Interviewer: A phenylalanine stands out from a leucine-rich helix of our target, a putative glucan endo-1,3-beta-D-glucosidase from Davidia involucrata.

The target sequence is MTKPALSLAILTLFLLLSFNPGGTMRLANGQKYWCVAKPSSSNGELTENIKYACDQVGWKNCAVIAEGGLCYHPNTLINHASVAMNIYYQYFHRNPWNCDFRNSGLTVMTNPSYGGCKYEYAE

The starting minibinder is SQYQQQLQQLMNEEDLEEMQEIQQDHQQAKQQKEIAKNKLQKAKKSGKASEKELEELKQEYEFFKHMYKRKLDQMFDRLEKLEKRLEKRKKQQ

Predicted starting complex, target first:
């Protein structure tokens, strides 16, 4: 946390707006959810999750995890599975059971996108 | 009375919405990290969790800890960009 140039003034505004009842953070407009693979998932589980998710949504919708796609790197099973599982989860309207993947899915409340890889959030 | 009041007067509705989004992202990532930490600690204290279960909970906690650190860095970057944008507006007045 050694970034220069961030003033006390903007930090104070940030804190005041976050806790002021007139400017409070409201949950009514959307706690958002994404689905990713549990870090403890086995390679077998990850492979099966990719195949299942992409079979269900159509393999065109998984093009982002193929070579040349924006979510191909890092080239790991866990990265590819997480992206595919979220595509499936969003495609089927974020129903809670659609992130189960036989207990290998992990629901997250913050956008897991990185670099040029944008995790979808449907509608 | 200060520079803070000048920045506040320069903020528009979109800036306020962005600041609220930054705060929501930060708080949600912090909350998920704390939930994962508490779940691991509860499992340790119970004496009933297997070594495999404890390792899985530890990996989950490390995942949310890493995500929180990433969101914290994003928060500082976004606030810095917002401040620079407000400074630019100030100089154009």
């Amino acid at each position: 946390m050694t970034k220069p140039a961030l003033s006390l003034a903007i930090l104070t505004l940030f804190l005041l707006l976050s806790f002021n009842p007139g400017g409070t953070m409201r949950l009514a407009n959307g706690q958002k959810y994404w689905c990713v693979a549990k870090p403890s998932s086995s390679n077998g589980e990850l492979t099966e999750n990719i195949k299942y998710a992409c079979d269900q949504v159509g393999w065109k919708n998984c093009a982002v995890i193929a070579e040349g796609g924006l979510c191909y790197h890092p080239n790991t099973l866990i990265n590819h599975a997480s992206v595919a599982m979220n595509i499936y989860y969003q495609y089927f309207h974020r129903n809670p059971w659609n992130c189960d993947f036989r207990n290998s899915g992990l629901t997250v409340m913050t956008n897991p996108s990185y670099g040029g890889c944008k995790y979808e959030y449907a509608e | 009375s200060q520079y803070q009041q000048q920045l506040q007067q320069l903020m528009n509705e979109e800036d306020l919405e962005e600041m609220q989004e930054i705060q929501q992202d930060h708080q949600q990532a912090k909350q998920q990290k704390e939930i994962a930490k508490n779940k691991l600690q509860k499992a340790k204290k119970s004496g009933k969790a297997s070594e495999k279960e404890l390792e899985e909970l530890k990996q989950e906690y490390e995942f949310f800890k890493h995500m929180y650190k990433r969101k914290l860095d994003q928060m500082f970057d976004r606030l810095e960009k917002l401040e620079k944008r407000l400074e630019k507006r100030k100089k154009q007045q």

How does it sit?

Designer: Its three helices cover that phenylalanine, the target's F14, and reach a strand and loop around target residues 106 to 112. Every structure here is predicted, and the verdicts on binding are computed from those structures, not measured. The best design so far is our reference.

Interviewer: The first trial changes Q to Y at position 23, in the binder's second helix, against the target's F14 and S18. Does that impair binding?

Designer: No, predicted binding is intact. The ring keeps both neighbors and adds target F19, without evident benefit. The reference stays.

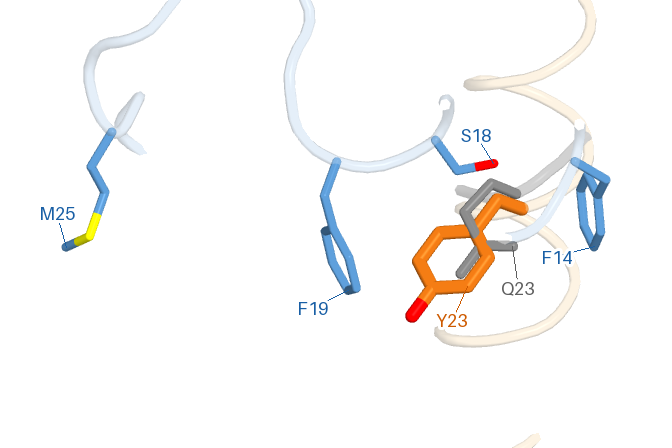
Q to Y at position 23 near target F14, S18 and F19, with the old side chain gray, the new orange and the target blue. Throughout, dashed lines are the polar contacts of just the one model drawn; the text counts only contacts that most of the models share.

Interviewer: Next is K to I at position 71, in the third helix. The lysine lies against target T110 and hydrogen-bonds to N111's backbone. Is recognition compromised?

Designer: Yes, severely, in the prediction. Isoleucine still touches T110 but cannot make the bond. The pose shifts, and binder Q32 loses its backbone bonds too. This spot probably wants a polar partner.

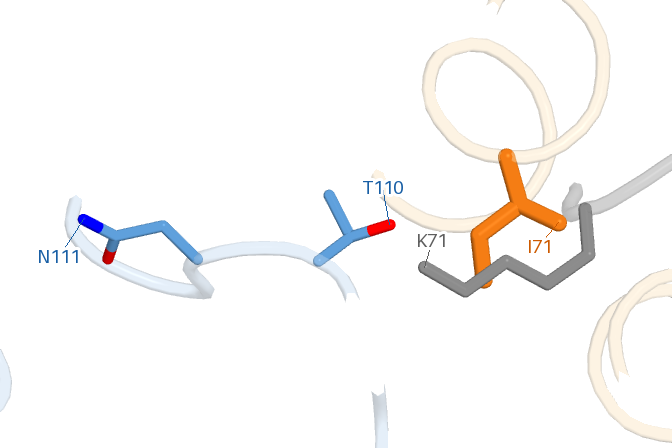
K to I at position 71, beside target T110 and N111.

Interviewer: Rate Q to T at position 59 with L to K at position 79. The glutamine touches target P39 and bonds to S40's backbone; the leucine meets L6 and F14.

Designer: Very harmful, most likely. Threonine keeps only P39, lysine finds no lasting partner, and the binder moves. A charge should suit that oily patch poorly, but either change could be responsible.

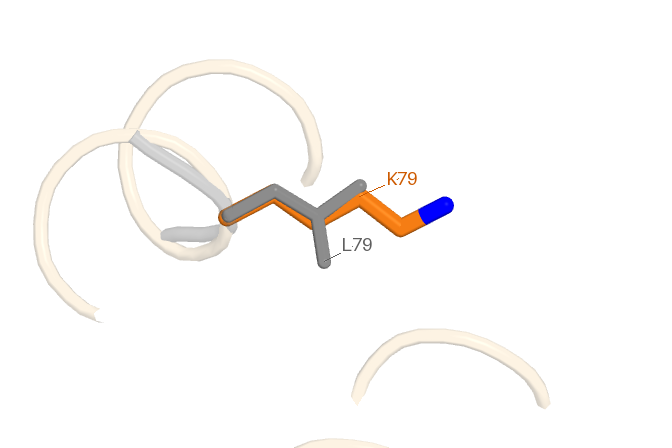
L to K at position 79, with the old binder laid onto the new pose.

Interviewer: Which way does binding move with L to P at position 86, which only grazes target I10?

Designer: It stays flat in the model. Proline makes no stable contact, and the first helix trades some partners. Proline disrupts helices, but this close to the chain's end that may matter little.

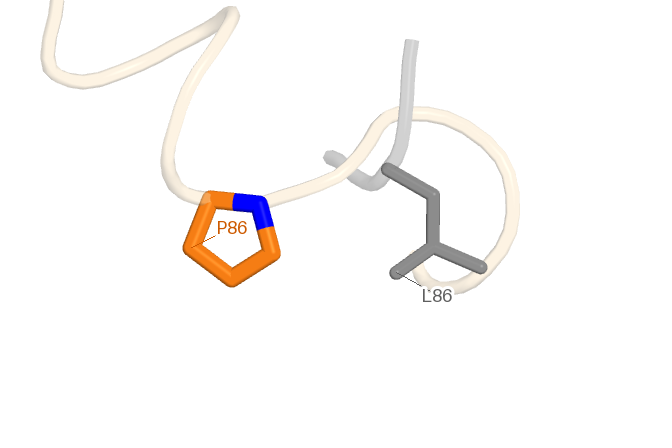
L to P at position 86, with the old binder laid onto the new pose.

Interviewer: Would Q to T at position 23 with E to K at position 83 hold more firmly? The glutamine touches target F14 and S18; the glutamate touches I10 and hydrogen-bonds to S7.

Designer: No, the predicted hold is about as firm. Threonine keeps F14 and bonds to S18. Lysine keeps I10 but gives up the S7 bonds, which look dispensable.

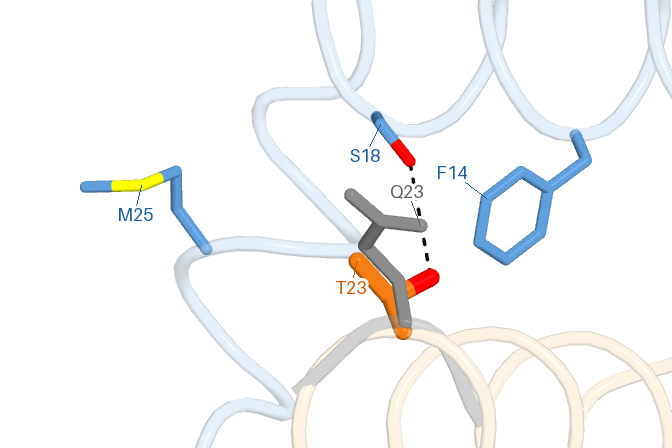
Q to T at position 23, near target F14 and S18.

Interviewer: Does E to M at position 83, at that same spot by target S7 and I10, impair binding?

Designer: No, modelled binding is preserved. Methionine rests against target L6 and I10, so nonpolar contact may make up for the lost hydrogen bonds.

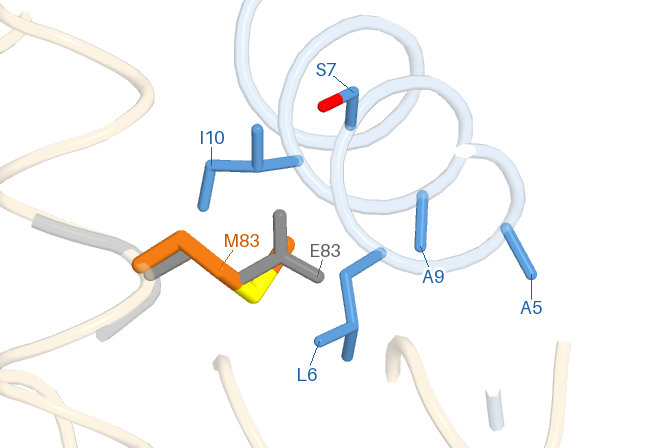
E to M at position 83, near target L6, S7 and I10.

Interviewer: Take Q to F at position 32, in the second helix. The glutamine touches target V108 and M109 and bonds to the backbone of T107 and M109. Does recognition suffer?

Designer: Yes, it is predicted to suffer badly. The binder cannot be placed with any certainty, so new contacts are unknown. A bulky ring presumably cannot satisfy that exposed backbone.

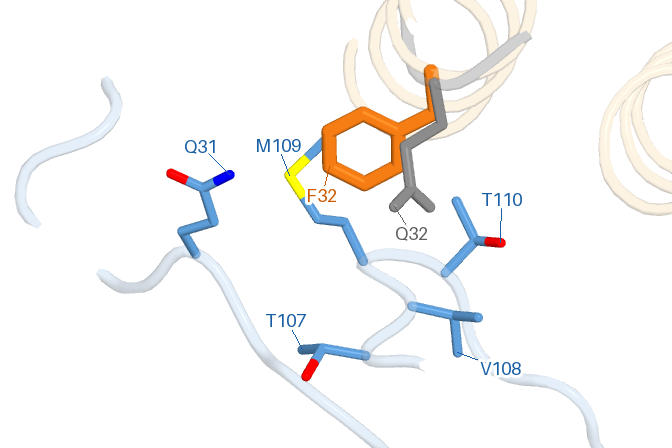
Q to F at position 32, laid onto the earlier pose near target T107, V108 and M109.

Interviewer: How do you rate Q to I at position 24, which brushes target L27, G30 and Q31?

Designer: Neutral, most likely. Isoleucine settles against L27, but one small nonpolar contact at the edge seems too little to matter.

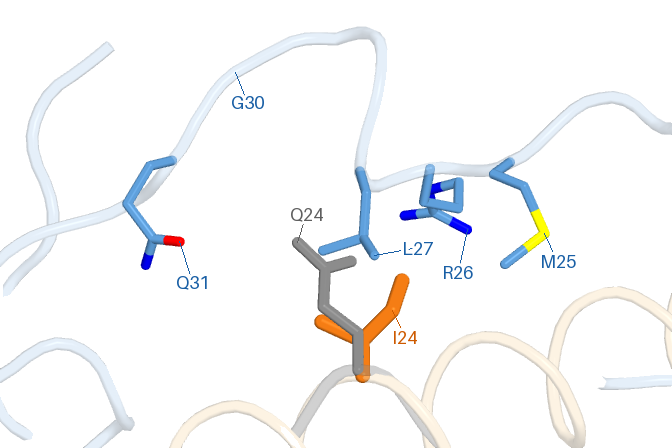
Q to I at position 24, near target L27, G30 and Q31.

Interviewer: Where does binding go with Q to I at position 4 and Q to H at position 27? The first, in the first helix, meets target A9, T12 and L13; the second has no regular partner.

Designer: Nowhere, by prediction. Isoleucine covers the same residues and histidine stays free, so the interface is much as it was.

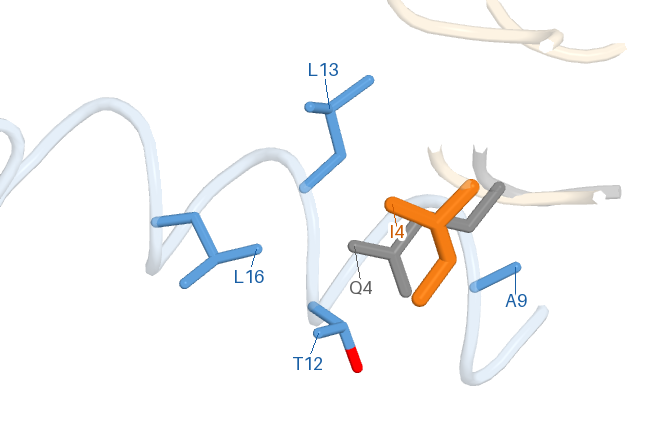
Q to I at position 4, beside target A9, T12 and L13.

Interviewer: Would Y to W at position 3 with D to G at position 25 tighten the hold? The tyrosine leans on target A9, and the aspartate skims T110.

Designer: No, the predicted hold is weaker. Those contacts persist, but binder K71 loses its bond to target N111. Glycine may loosen the second helix, though the two changes cannot be separated.

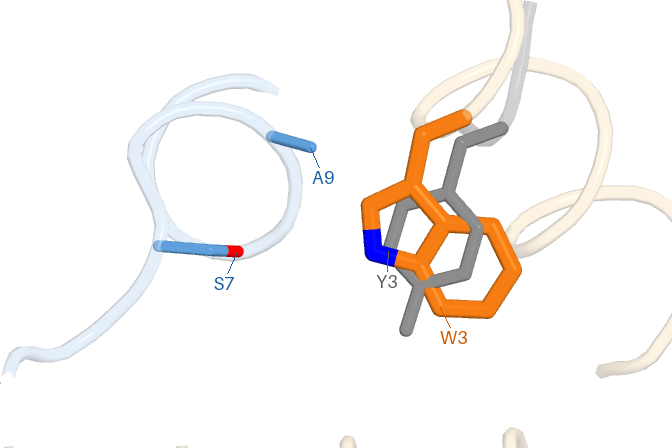
Y to W at position 3, near target S7 and A9.

Interviewer: Does I to V at position 22, against target F14, impair binding when paired with E to M at position 83, by S7 and I10?

Designer: No, binding is expected to hold. The shorter valine lets go of F14, and methionine only grazes L6. Other binder residues still cover F14, which may be enough.

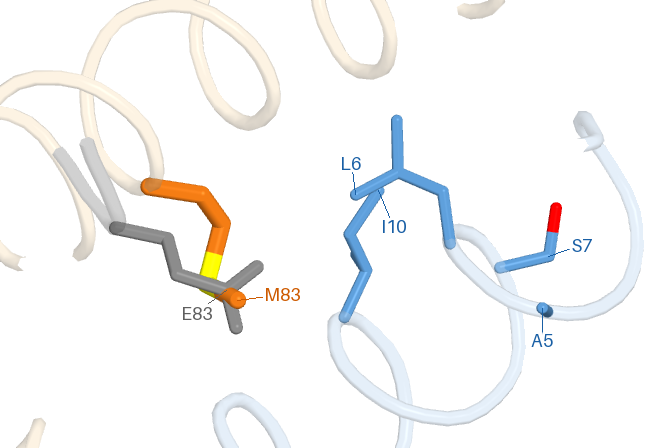
E to M at position 83, near target L6, S7 and I10.

Interviewer: D to V at position 77 replaces a salt bridge partner of target K3. Is recognition compromised?

Designer: No, predicted recognition is unaffected, although valine finds no partner. A salt bridge near the target's tip, probably exposed to water, may be worth little.

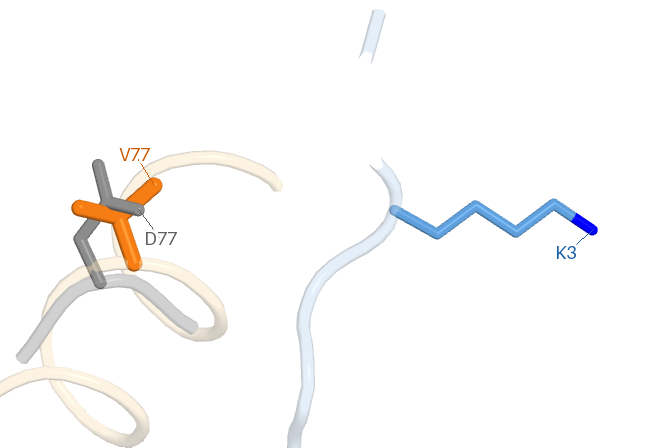
D to V at position 77, near target K3.

Interviewer: Rate L to E at position 72 with E to D at position 80. The leucine has no consistent target contact; the glutamate touches L6.

Designer: Probably neutral. The new glutamate pairs with target K3, and aspartate touches P4 and L6. Again, charge pairing there seems to count for little. The starting design remains the reference.

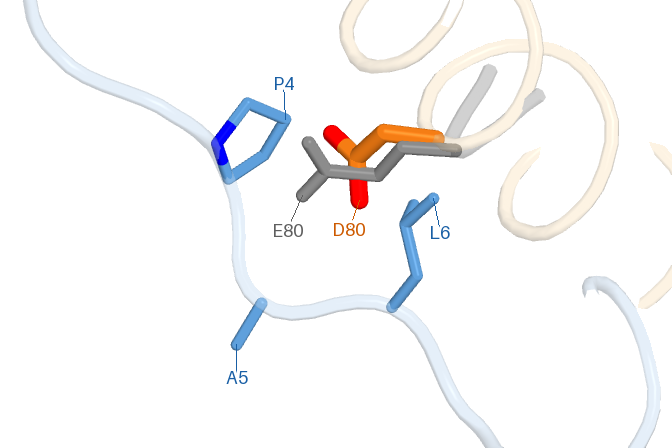
E to D at position 80, near target P4 and L6.

Interviewer: Which direction does binding take with K to N at position 71, the lysine touching target T110 and bonding to N111's backbone?

Designer: Upward, in the prediction, and this becomes the reference. Asparagine hydrogen-bonds to T110 and the pose shifts: binder E21 bonds to target Y33, and both E21 and binder D25 meet M109. Binder Q32 loses its backbone bonds, as it does with isoleucine at 71, so the likely difference is that asparagine still offers this loop a hydrogen bond.

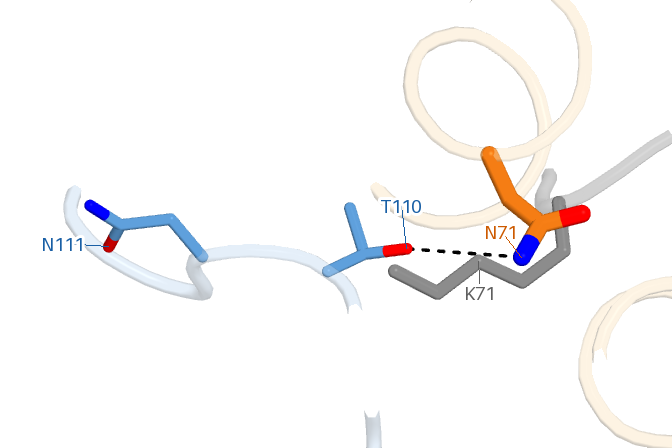
K to N at position 71, beside target T110 and N111.

Interviewer: Would Q to E at position 32, now resting on target P39 and L106, give a firmer hold?

Designer: No, about the same is predicted. The pose shifts again, with glutamate bonding to target T110 and the M109 backbone while binder E21 loses Y33. The gains and losses may cancel, and the reference stays.

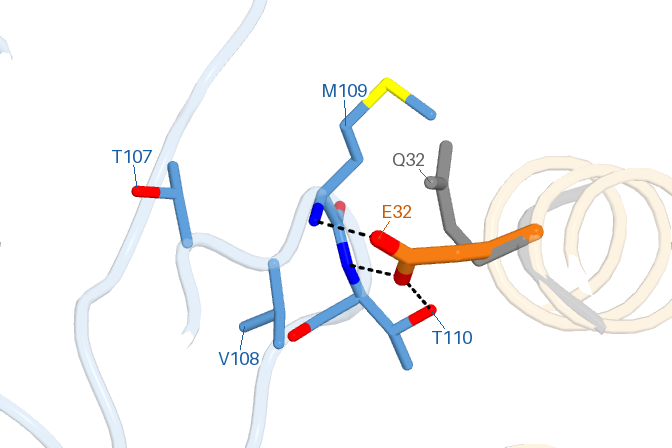
Q to E at position 32 near target M109 and T110, with the old binder laid onto the new pose.

Interviewer: Do L to E at position 7 and E to L at position 17 impair binding? The old residues touch target L13 and L27, respectively.

Designer: No, computed binding is intact. The new glutamate meets target A9, and the new leucine has no lasting contact. Neither original contact appears essential.

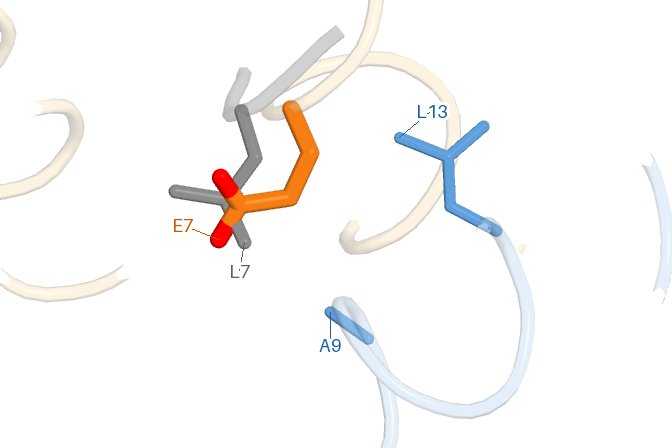
L to E at position 7 near target A9 and L13, with the old binder laid onto the new pose.

Interviewer: Consider Q to R at position 23 with R to K at position 70. The glutamine touches target F14 and S18; the arginine bonds to the backbone of N111 and S113. Is recognition compromised?

Designer: No, predicted recognition improves, giving a new reference. Lysine keeps both bonds. The new arginine lies along target F14 and F19 and bonds to L17's backbone, while binder Q24 bonds to G23's. Tyrosine at 23 also reaches F19 without gain, so the backbone bonds may matter, but neither change is tested alone.

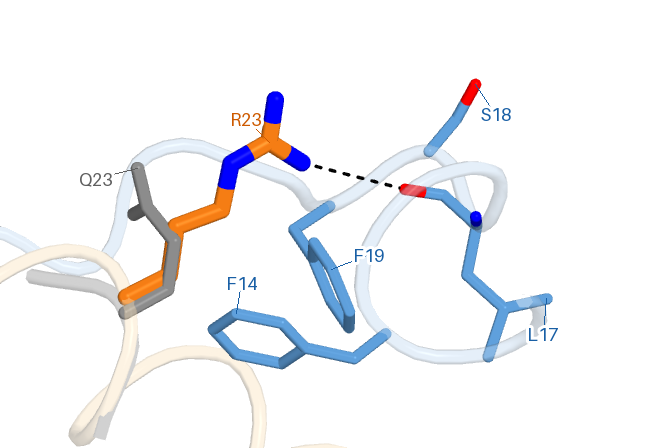
Q to R at position 23, near target F14, L17 and F19.

Interviewer: Rate Q to E at position 32, against target P39 and L106, with M to I at position 67, against V108, T110 and P112.

Designer: Harmful, most likely. Glutamate keeps its neighbors, but isoleucine loses V108, and binder Q24 loses its bond. The branched side chain may lack methionine's reach, though it is not isolated here.

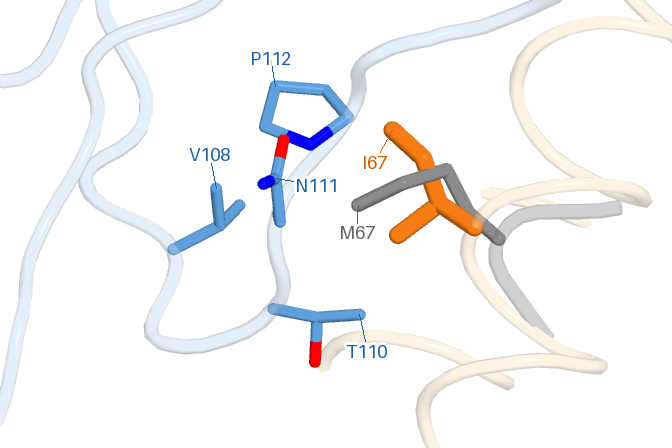
M to I at position 67, near target V108, T110 and P112.

Interviewer: Where does binding move with Q to K at position 8, against target L13, and Q to E at position 32, against P39 and L106?

Designer: It is predicted to stay level. Both keep their contacts. The Q24 bond disappears here too, which suggests it is dispensable and points to position 67 for the previous trial's drop.

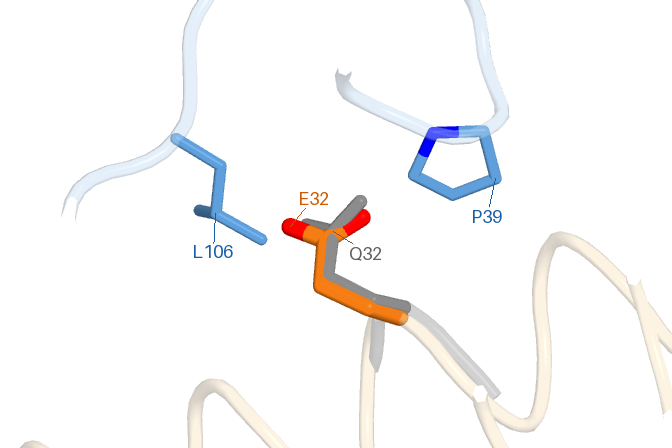
Q to E at position 32, beside target P39 and L106.

Interviewer: Which design is best overall?

Designer: The one carrying N71, R23 and K70. It is predicted to bind better than the start, with a confidently modelled interface.

Its sequence is SQYQQQLQQLMNEEDLEEMQEIRQDHQQAKQQKEIAKNKLQKAKKSGKASEKELEELKQEYEFFKHMYKKNLDQMFDRLEKLEKRLEKRKKQQ

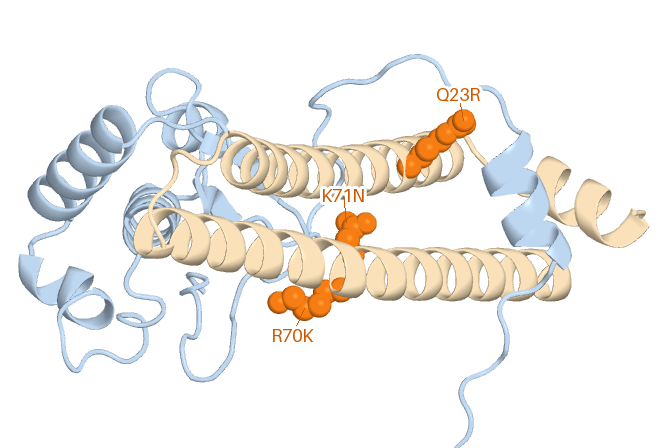
The final complex, with the target pale blue, the binder pale orange and the changed side chains as orange spheres.

Interviewer: What does this target want from a binder?

Designer: The predictions favor nonpolar cover for the target's L6, I10 and F14, supplied by binder M19, M75 and L79. Along the target's T110 to S113 loop, they favor hydrogen-bonding side chains, especially asparagine at binder position 71, with lysine at 70 and methionine at 67 alongside. Arginine at 23, paired with that lysine, suits the target's F14, F19 and nearby backbone.

They argue against isoleucine at 71 and, in the starting pose, phenylalanine at 32. Less certainly, since these come in paired changes, they disfavor lysine at 79, threonine at 59, isoleucine at 67, glycine at 25 and tryptophan at 3. Binder positions 77, 83 and 86 tolerate the changes tried but show no predicted gain.